A phenylalanine, the only aromatic residue in the site, sits on a helical stretch of this hydrophobin from Dendrothele bispora, among a mix of aliphatic and charged side chains. A short, mostly nonpolar run of strand and loop completes the site, and the binder facing it is a nanobody (VHH).

Target sequence: MFNRLSTLVATIALAMAVAKAQCATGSVAECCDTTIDVTTPADPFVEIILRLLGIPASTATGSVGIDCQPGSDCGDPLCCTTAATVNIPILGGLTPVAAGCVPA

Starting nanobody: QVQLQESGGGLVQAGGSLRLSCAASGITFIDYVMAWYRQTPGKQRERIAIIDDLGKTSYVDSVKGRFTISRDDAKNTMYLQMNSLIPEDTAVYYCNLWNVYSPEGGVFWGRGTQVTVSS

The structures here are computed, so every effect on binding is a prediction and none is a measurement. Numbering runs sequentially along each chain, without an antibody scheme, and all swaps are in the nanobody.

At the start, CDR2 lies against target Asp43, Pro44, Glu47 and Arg51, while framework Arg47 forms a salt bridge with target Asp43. CDR3 reaches from the helical patch across to target Ile88, Pro89 and Ile90.

The first mutant is V33E, in CDR1, where the valine rests against target Ile48. It is expected to hurt, and the model finds no reliable way to seat it on the target. A likely reason is that glutamate must shed water to sit beside an isoleucine, which offers its charge nothing in return. Val33 stays.

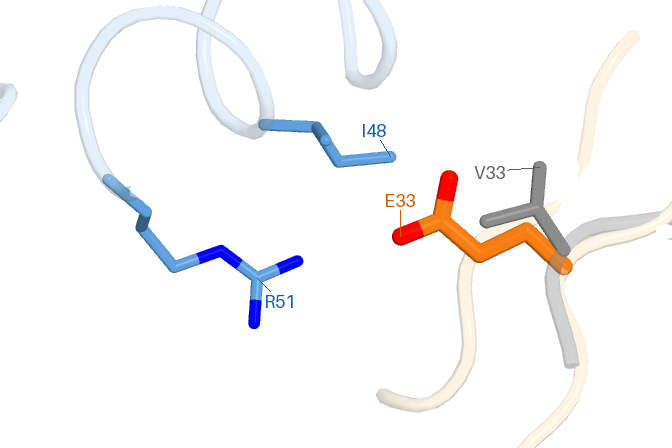
V33E laid onto the earlier pose near target Ile48 and Arg51, with the old side chain gray, the new one orange and target residues blue. In every panel, a dashed line is a polar contact in that particular model; the text goes by what most predictions agree on, which may be fewer bonds.

Y101R replaces a CDR3 tyrosine that hydrogen bonds to target Arg51. Predicted binding is about the same, so the starting design is kept. The mutant's placement is uncertain, and the contacts cannot explain why putting one arginine near another carries no clear cost.

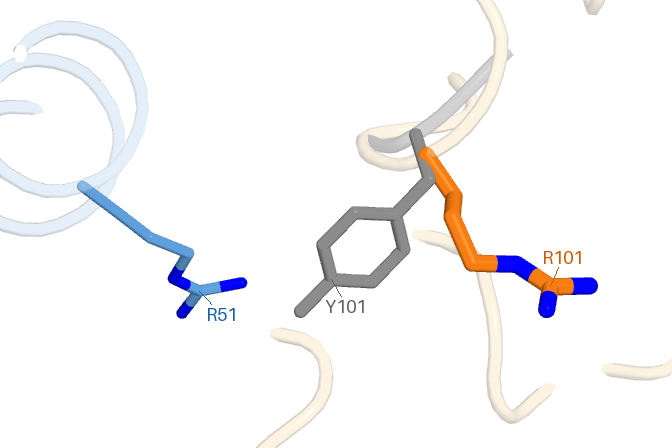
Y101R beside target Arg51.

In CDR2, I50Y changes an isoleucine that leans on target Pro44. The result is a predicted loss, with no dependable binding geometry. Tyrosine is longer and ends in a polar hydroxyl, so it may not fit the space that isoleucine fills against the proline ring.

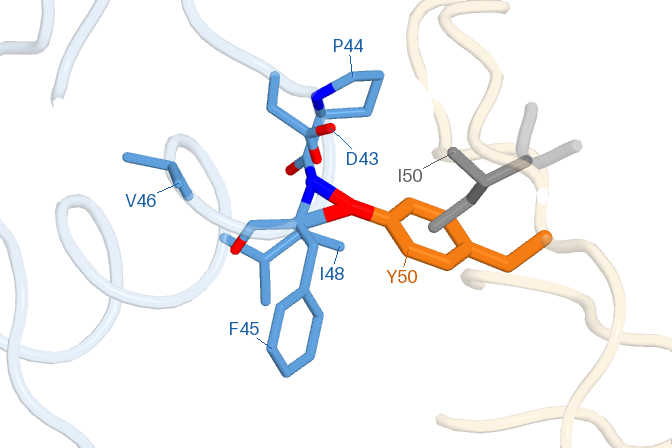
I50Y with target Asp43, Pro44, Phe45, Val46 and Ile48.

S58G removes a CDR2 side chain that hydrogen bonds to target Asp43 and sits against target Pro44. This swap is expected to help, and the mutant becomes the best design so far. Gly58 only grazes those two residues. Perhaps the extra room or backbone freedom lets CDR2 settle more comfortably, and a hydrogen bond that competes with water is often worth little anyway.

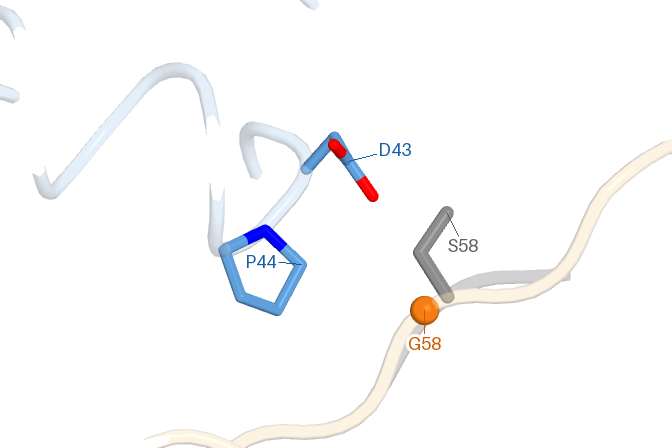
S58G next to target Asp43 and Pro44.

At the same position, G58I puts a branched side chain where glycine just skims target Asp43 and Pro44. A large predicted loss follows, and no convincing complex emerges. With glycine ahead of serine and isoleucine far behind glycine, crowding is the simplest reading. Gly58 is kept.

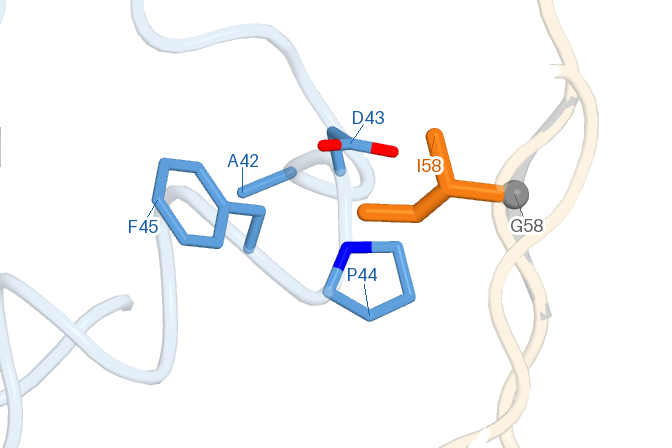
G58I laid onto the earlier pose, with target Ala42, Asp43, Pro44 and Phe45.

W98L alters the CDR3 tryptophan that contacts target Phe45, Ile48, Ile88, Pro89 and Ile90. It is expected to hurt badly. The model cannot place this mutant with confidence, probably because leucine, although hydrophobic, is too small to span both halves of the site as the indole ring does.

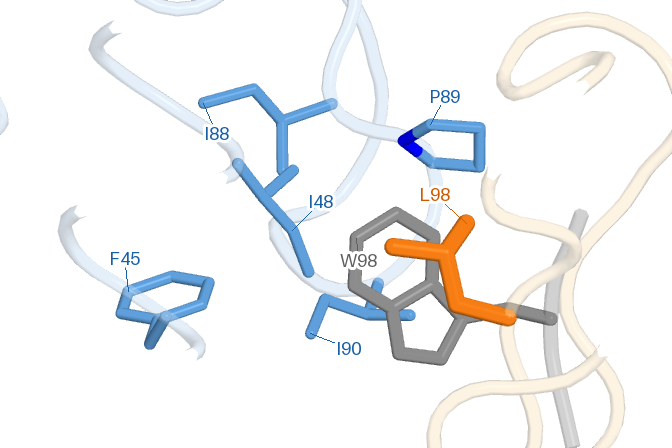
W98L among target Phe45, Ile48, Ile88, Pro89 and Ile90.

W98M puts methionine in place of that same tryptophan, facing the same nonpolar cluster. Here too the predicted loss is large and the binding mode unresolved. Methionine has more reach and flexibility than leucine, so the two results together suggest that a broad, flat surface is what matters. Trp98 remains.

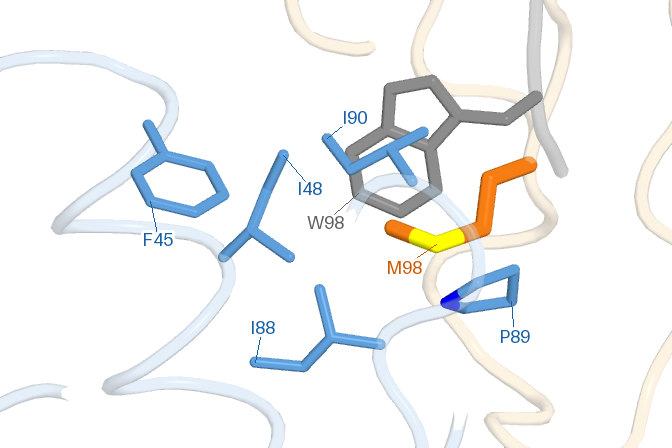
W98M among target Phe45, Ile48, Ile88, Pro89 and Ile90.

Further along CDR3, P103I replaces a proline lying against target Asn87. This is a predicted gain, and it joins S58G in the best design so far. Ile103 itself hardly meets Asn87, but the neighbouring nanobody Ser102 gains a backbone hydrogen bond to that target residue, while Val100 loses contact with target Ile48. Proline restricts the backbone, so the benefit may come from letting the loop rearrange.

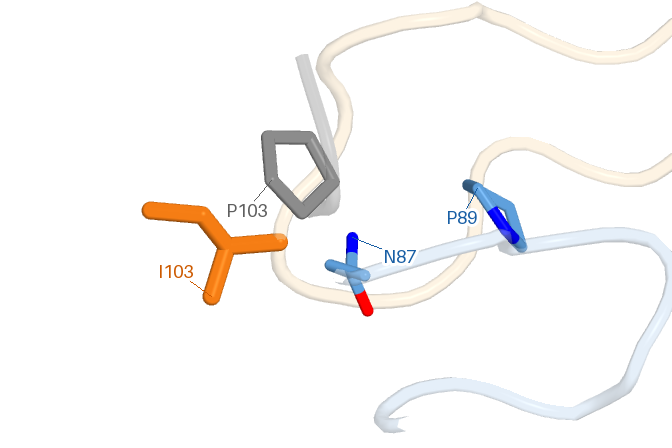
P103I near target Asn87 and Pro89.

G105F adds an aromatic ring at a CDR3 glycine that only brushes target Pro89. The swap is expected to hurt and is dropped. Phe105 finds no lasting partner on the target, so the loop plausibly gives up glycine's flexibility without burying anything in exchange.

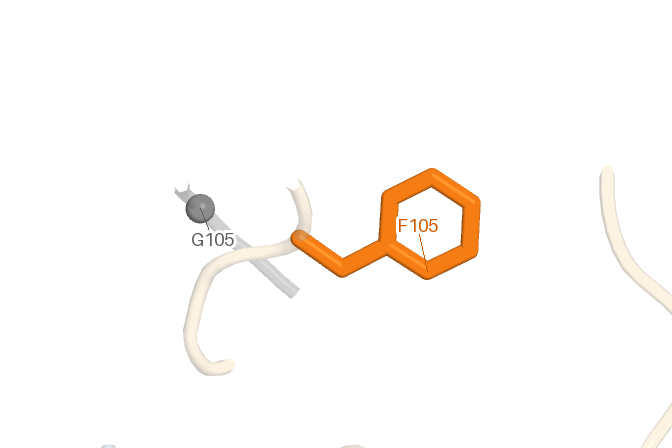
G105F with the old binder laid onto the new pose and no target residue close enough to draw.

F29I/V107Y changes Phe29 in CDR1, which has no consistent target contact, and Val107 in CDR3, which nestles against target Pro89 and Ile90. Together they produce a large predicted loss and leave no trustworthy pose. Tyrosine could crowd the target loop, or losing Phe29 could unsettle the nanobody's own packing, but the pair does not tell us which.

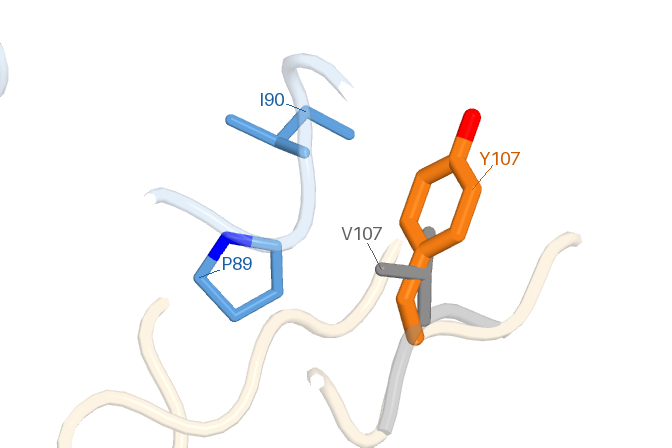
V107Y laid onto the earlier pose beside target Pro89 and Ile90.

N96Y/N99P replaces two CDR3 asparagines, with Asn96 lightly touching target Ile90 and Asn99 lightly touching target Pro89. The combination is expected to hurt severely. Both new side chains press more fully on those partners, and Val100 and Ile103 pick up target Ile48 and Asn87, respectively. However, Asp52 loses its packing with target Pro44, Trp98 with target Pro89, and Val107 with target Ile90. The new contacts seem to displace more valuable ones, though neither swap can be blamed alone.

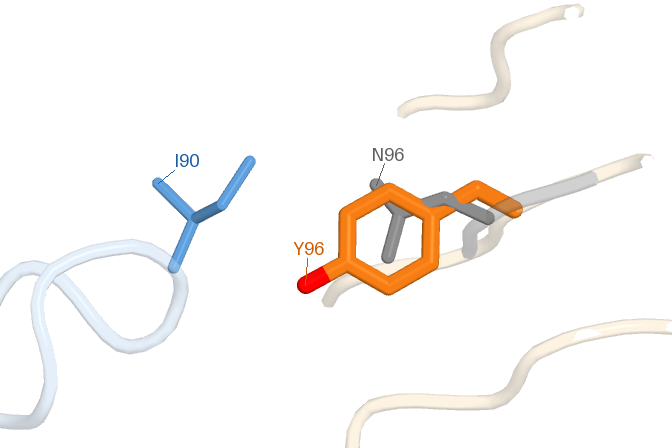
N96Y beside target Ile90.

M34V/T57I pairs a swap at CDR1 Met34, which makes no stable contact with the target, with one at CDR2 Thr57, which just reaches target Pro44. The outcome is a predicted gain, and both are carried forward. Val34 still has no regular partner, and Ile57 remains at the fringe of Pro44. Elsewhere, nanobody Arg47 now lies against target Phe45 and Val100 against target Ile48 and Leu52, while Val33 leaves target Ile48. This looks like an indirect adjustment of how the nanobody sits, due to either swap or both.

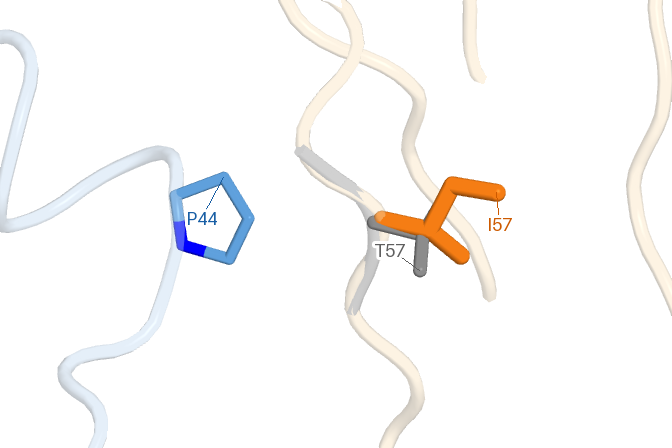
T57I near target Pro44.

V107N puts a polar amide in place of the valine contacting target Pro89 and Ile90. It is expected to hurt, so Val107 stays. Asn107 keeps both contacts and even adds a hydrogen bond to the backbone of target Pro89, but nanobody Arg47 comes away from target Phe45. The new bond probably does not repay the cost of stripping water from an amide in nonpolar surroundings.

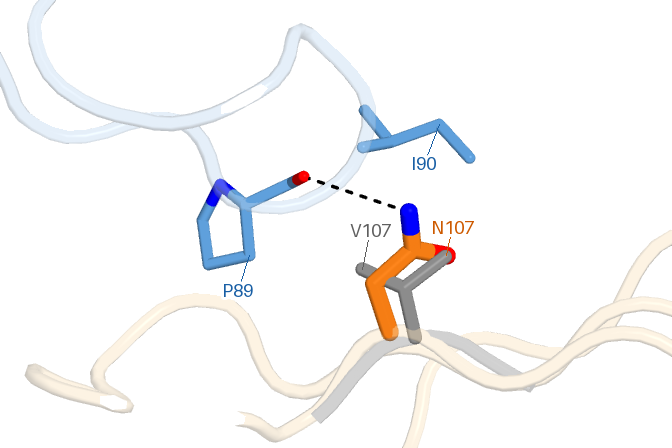
V107N with target Pro89 and Ile90.

N99K introduces a positive charge at the CDR3 asparagine that grazes target Pro89. Neither a gain nor a loss is predicted, and the best design so far keeps Asn99. The lysine makes the same marginal contact, which suggests that its charge can stay out in solvent.

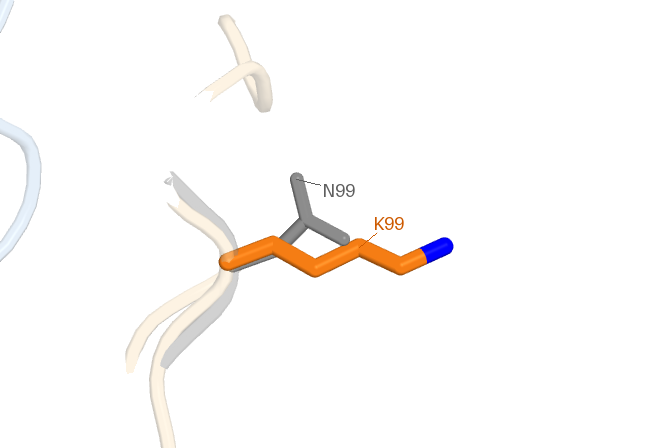
N99K, with no target residue near enough to be drawn.

Back in CDR2, D52G removes an aspartate that rests on target Pro44 and lies close to the like charge of target Glu47. The swap is expected to help and is adopted. Gly52 scarcely touches Pro44, while Ile50 gains contact with target Phe45. Relief of charge repulsion may contribute, but nanobody Asp53 now approaches target Glu47, and Lys56 loses its salt bridge to that glutamate. Extra room against the helix may therefore matter as much as charge.

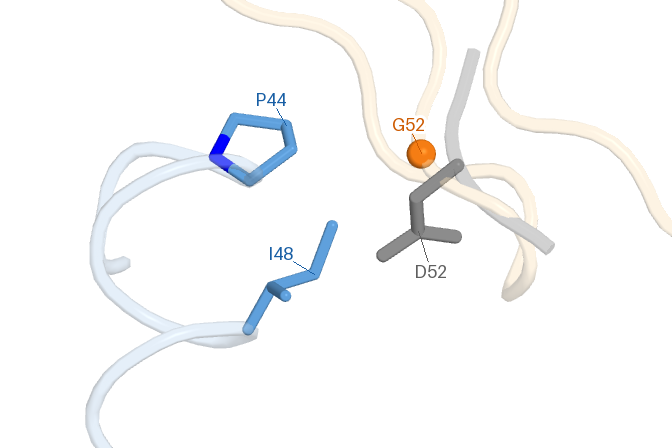
D52G near target Pro44 and Ile48.

K56R/V100N changes CDR2 Lys56, now in only glancing contact with target Pro44, and CDR3 Val100, which sits on target Ile48 and Leu52. The predicted loss is large, and the model settles on no clear arrangement. An amide would be a poor match for those two aliphatic side chains, although the bulkier arginine could also be responsible. Neither swap is kept.

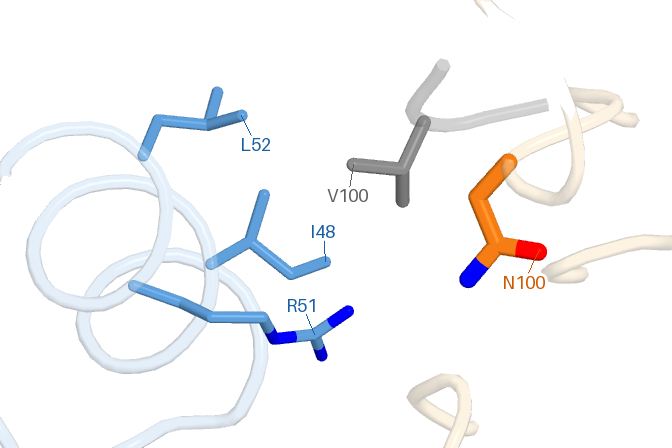
V100N laid onto the earlier pose, with target Ile48, Arg51 and Leu52.

G52V places an uncharged, branched side chain where glycine barely reaches target Pro44. It is expected to hurt a great deal, and no reliable complex is found. If removing aspartate's charge were all that mattered, valine should do reasonably well. The result points instead to limited space, or to a backbone shape that suits glycine.

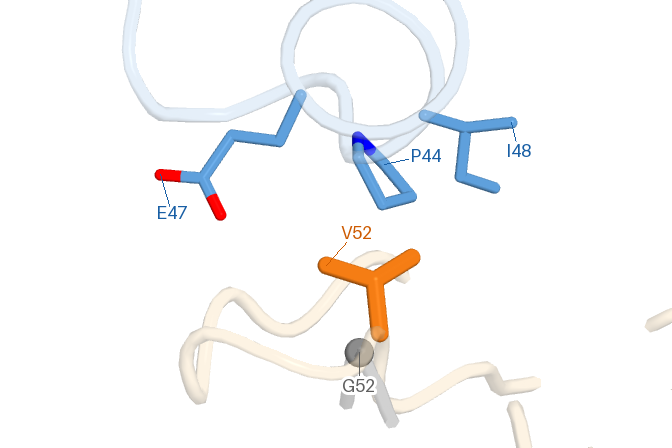
G52V with target Pro44, Glu47 and Ile48.

N96V replaces the asparagine at the base of CDR3, in faint contact with target Ile90. This brings a large predicted loss. Val96 is just as marginal against Ile90, while Val33 regains target Ile48 and Tyr101 loses its packing with target Leu52. Those shifts do not readily explain the size of the effect, so Asn96 may be supporting the shape of the loop.

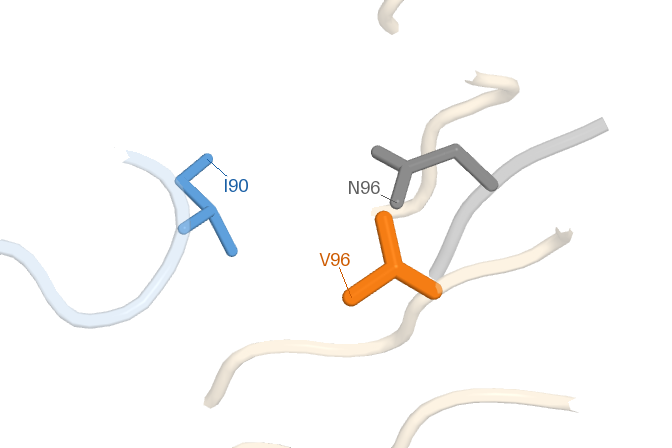
N96V beside target Ile90.

The best design overall is M34V/D52G/T57I/S58G/P103I, a large predicted gain over the start, with a confidently modelled interface.

Its sequence: QVQLQESGGGLVQAGGSLRLSCAASGITFIDYVVAWYRQTPGKQRERIAIIGDLGKIGYVDSVKGRFTISRDDAKNTMYLQMNSLIPEDTAVYYCNLWNVYSIEGGVFWGRGTQVTVSS

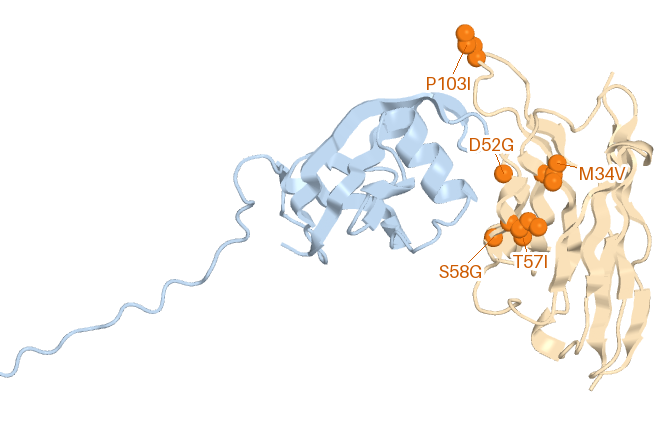
The whole final complex, with the target pale blue, the nanobody pale orange and side chains that differ from the start as orange spheres.

For this target, the predictions favor a nonpolar centre built on a broad aromatic side chain. Trp98 links target Phe45 and Ile48 to target Pro89 and Ile90, and neither leucine nor methionine is expected to stand in for it. Compact aliphatic residues surround it, with Ile50 on target Pro44 and Phe45, Val100 on target Ile48 and Leu52, and Val107 on target Pro89 and Ile90. Framework Trp109 also covers target Ile90.

Polar contacts complete the modelled interface. Nanobody Arg47 pairs with target Asp43 and lies against target Phe45. Target Arg51 receives a salt bridge from Asp53, a hydrogen bond from Tyr101 and packing from Leu54, while Ser102 makes a backbone hydrogen bond with target Asn87.

The predictions also favor glycine at nanobody positions 52 and 58, facing target Pro44, along with isoleucine over proline at 103, Val34 and Ile57 as a pair, and asparagine retained at 96. They argue against added bulk at 50, 52, 58 or 105, a negative charge at 33 and an amide at 107. An extra hydrogen bond or contact is not enough to expect tighter binding here, especially when existing nonpolar packing is lost along the way.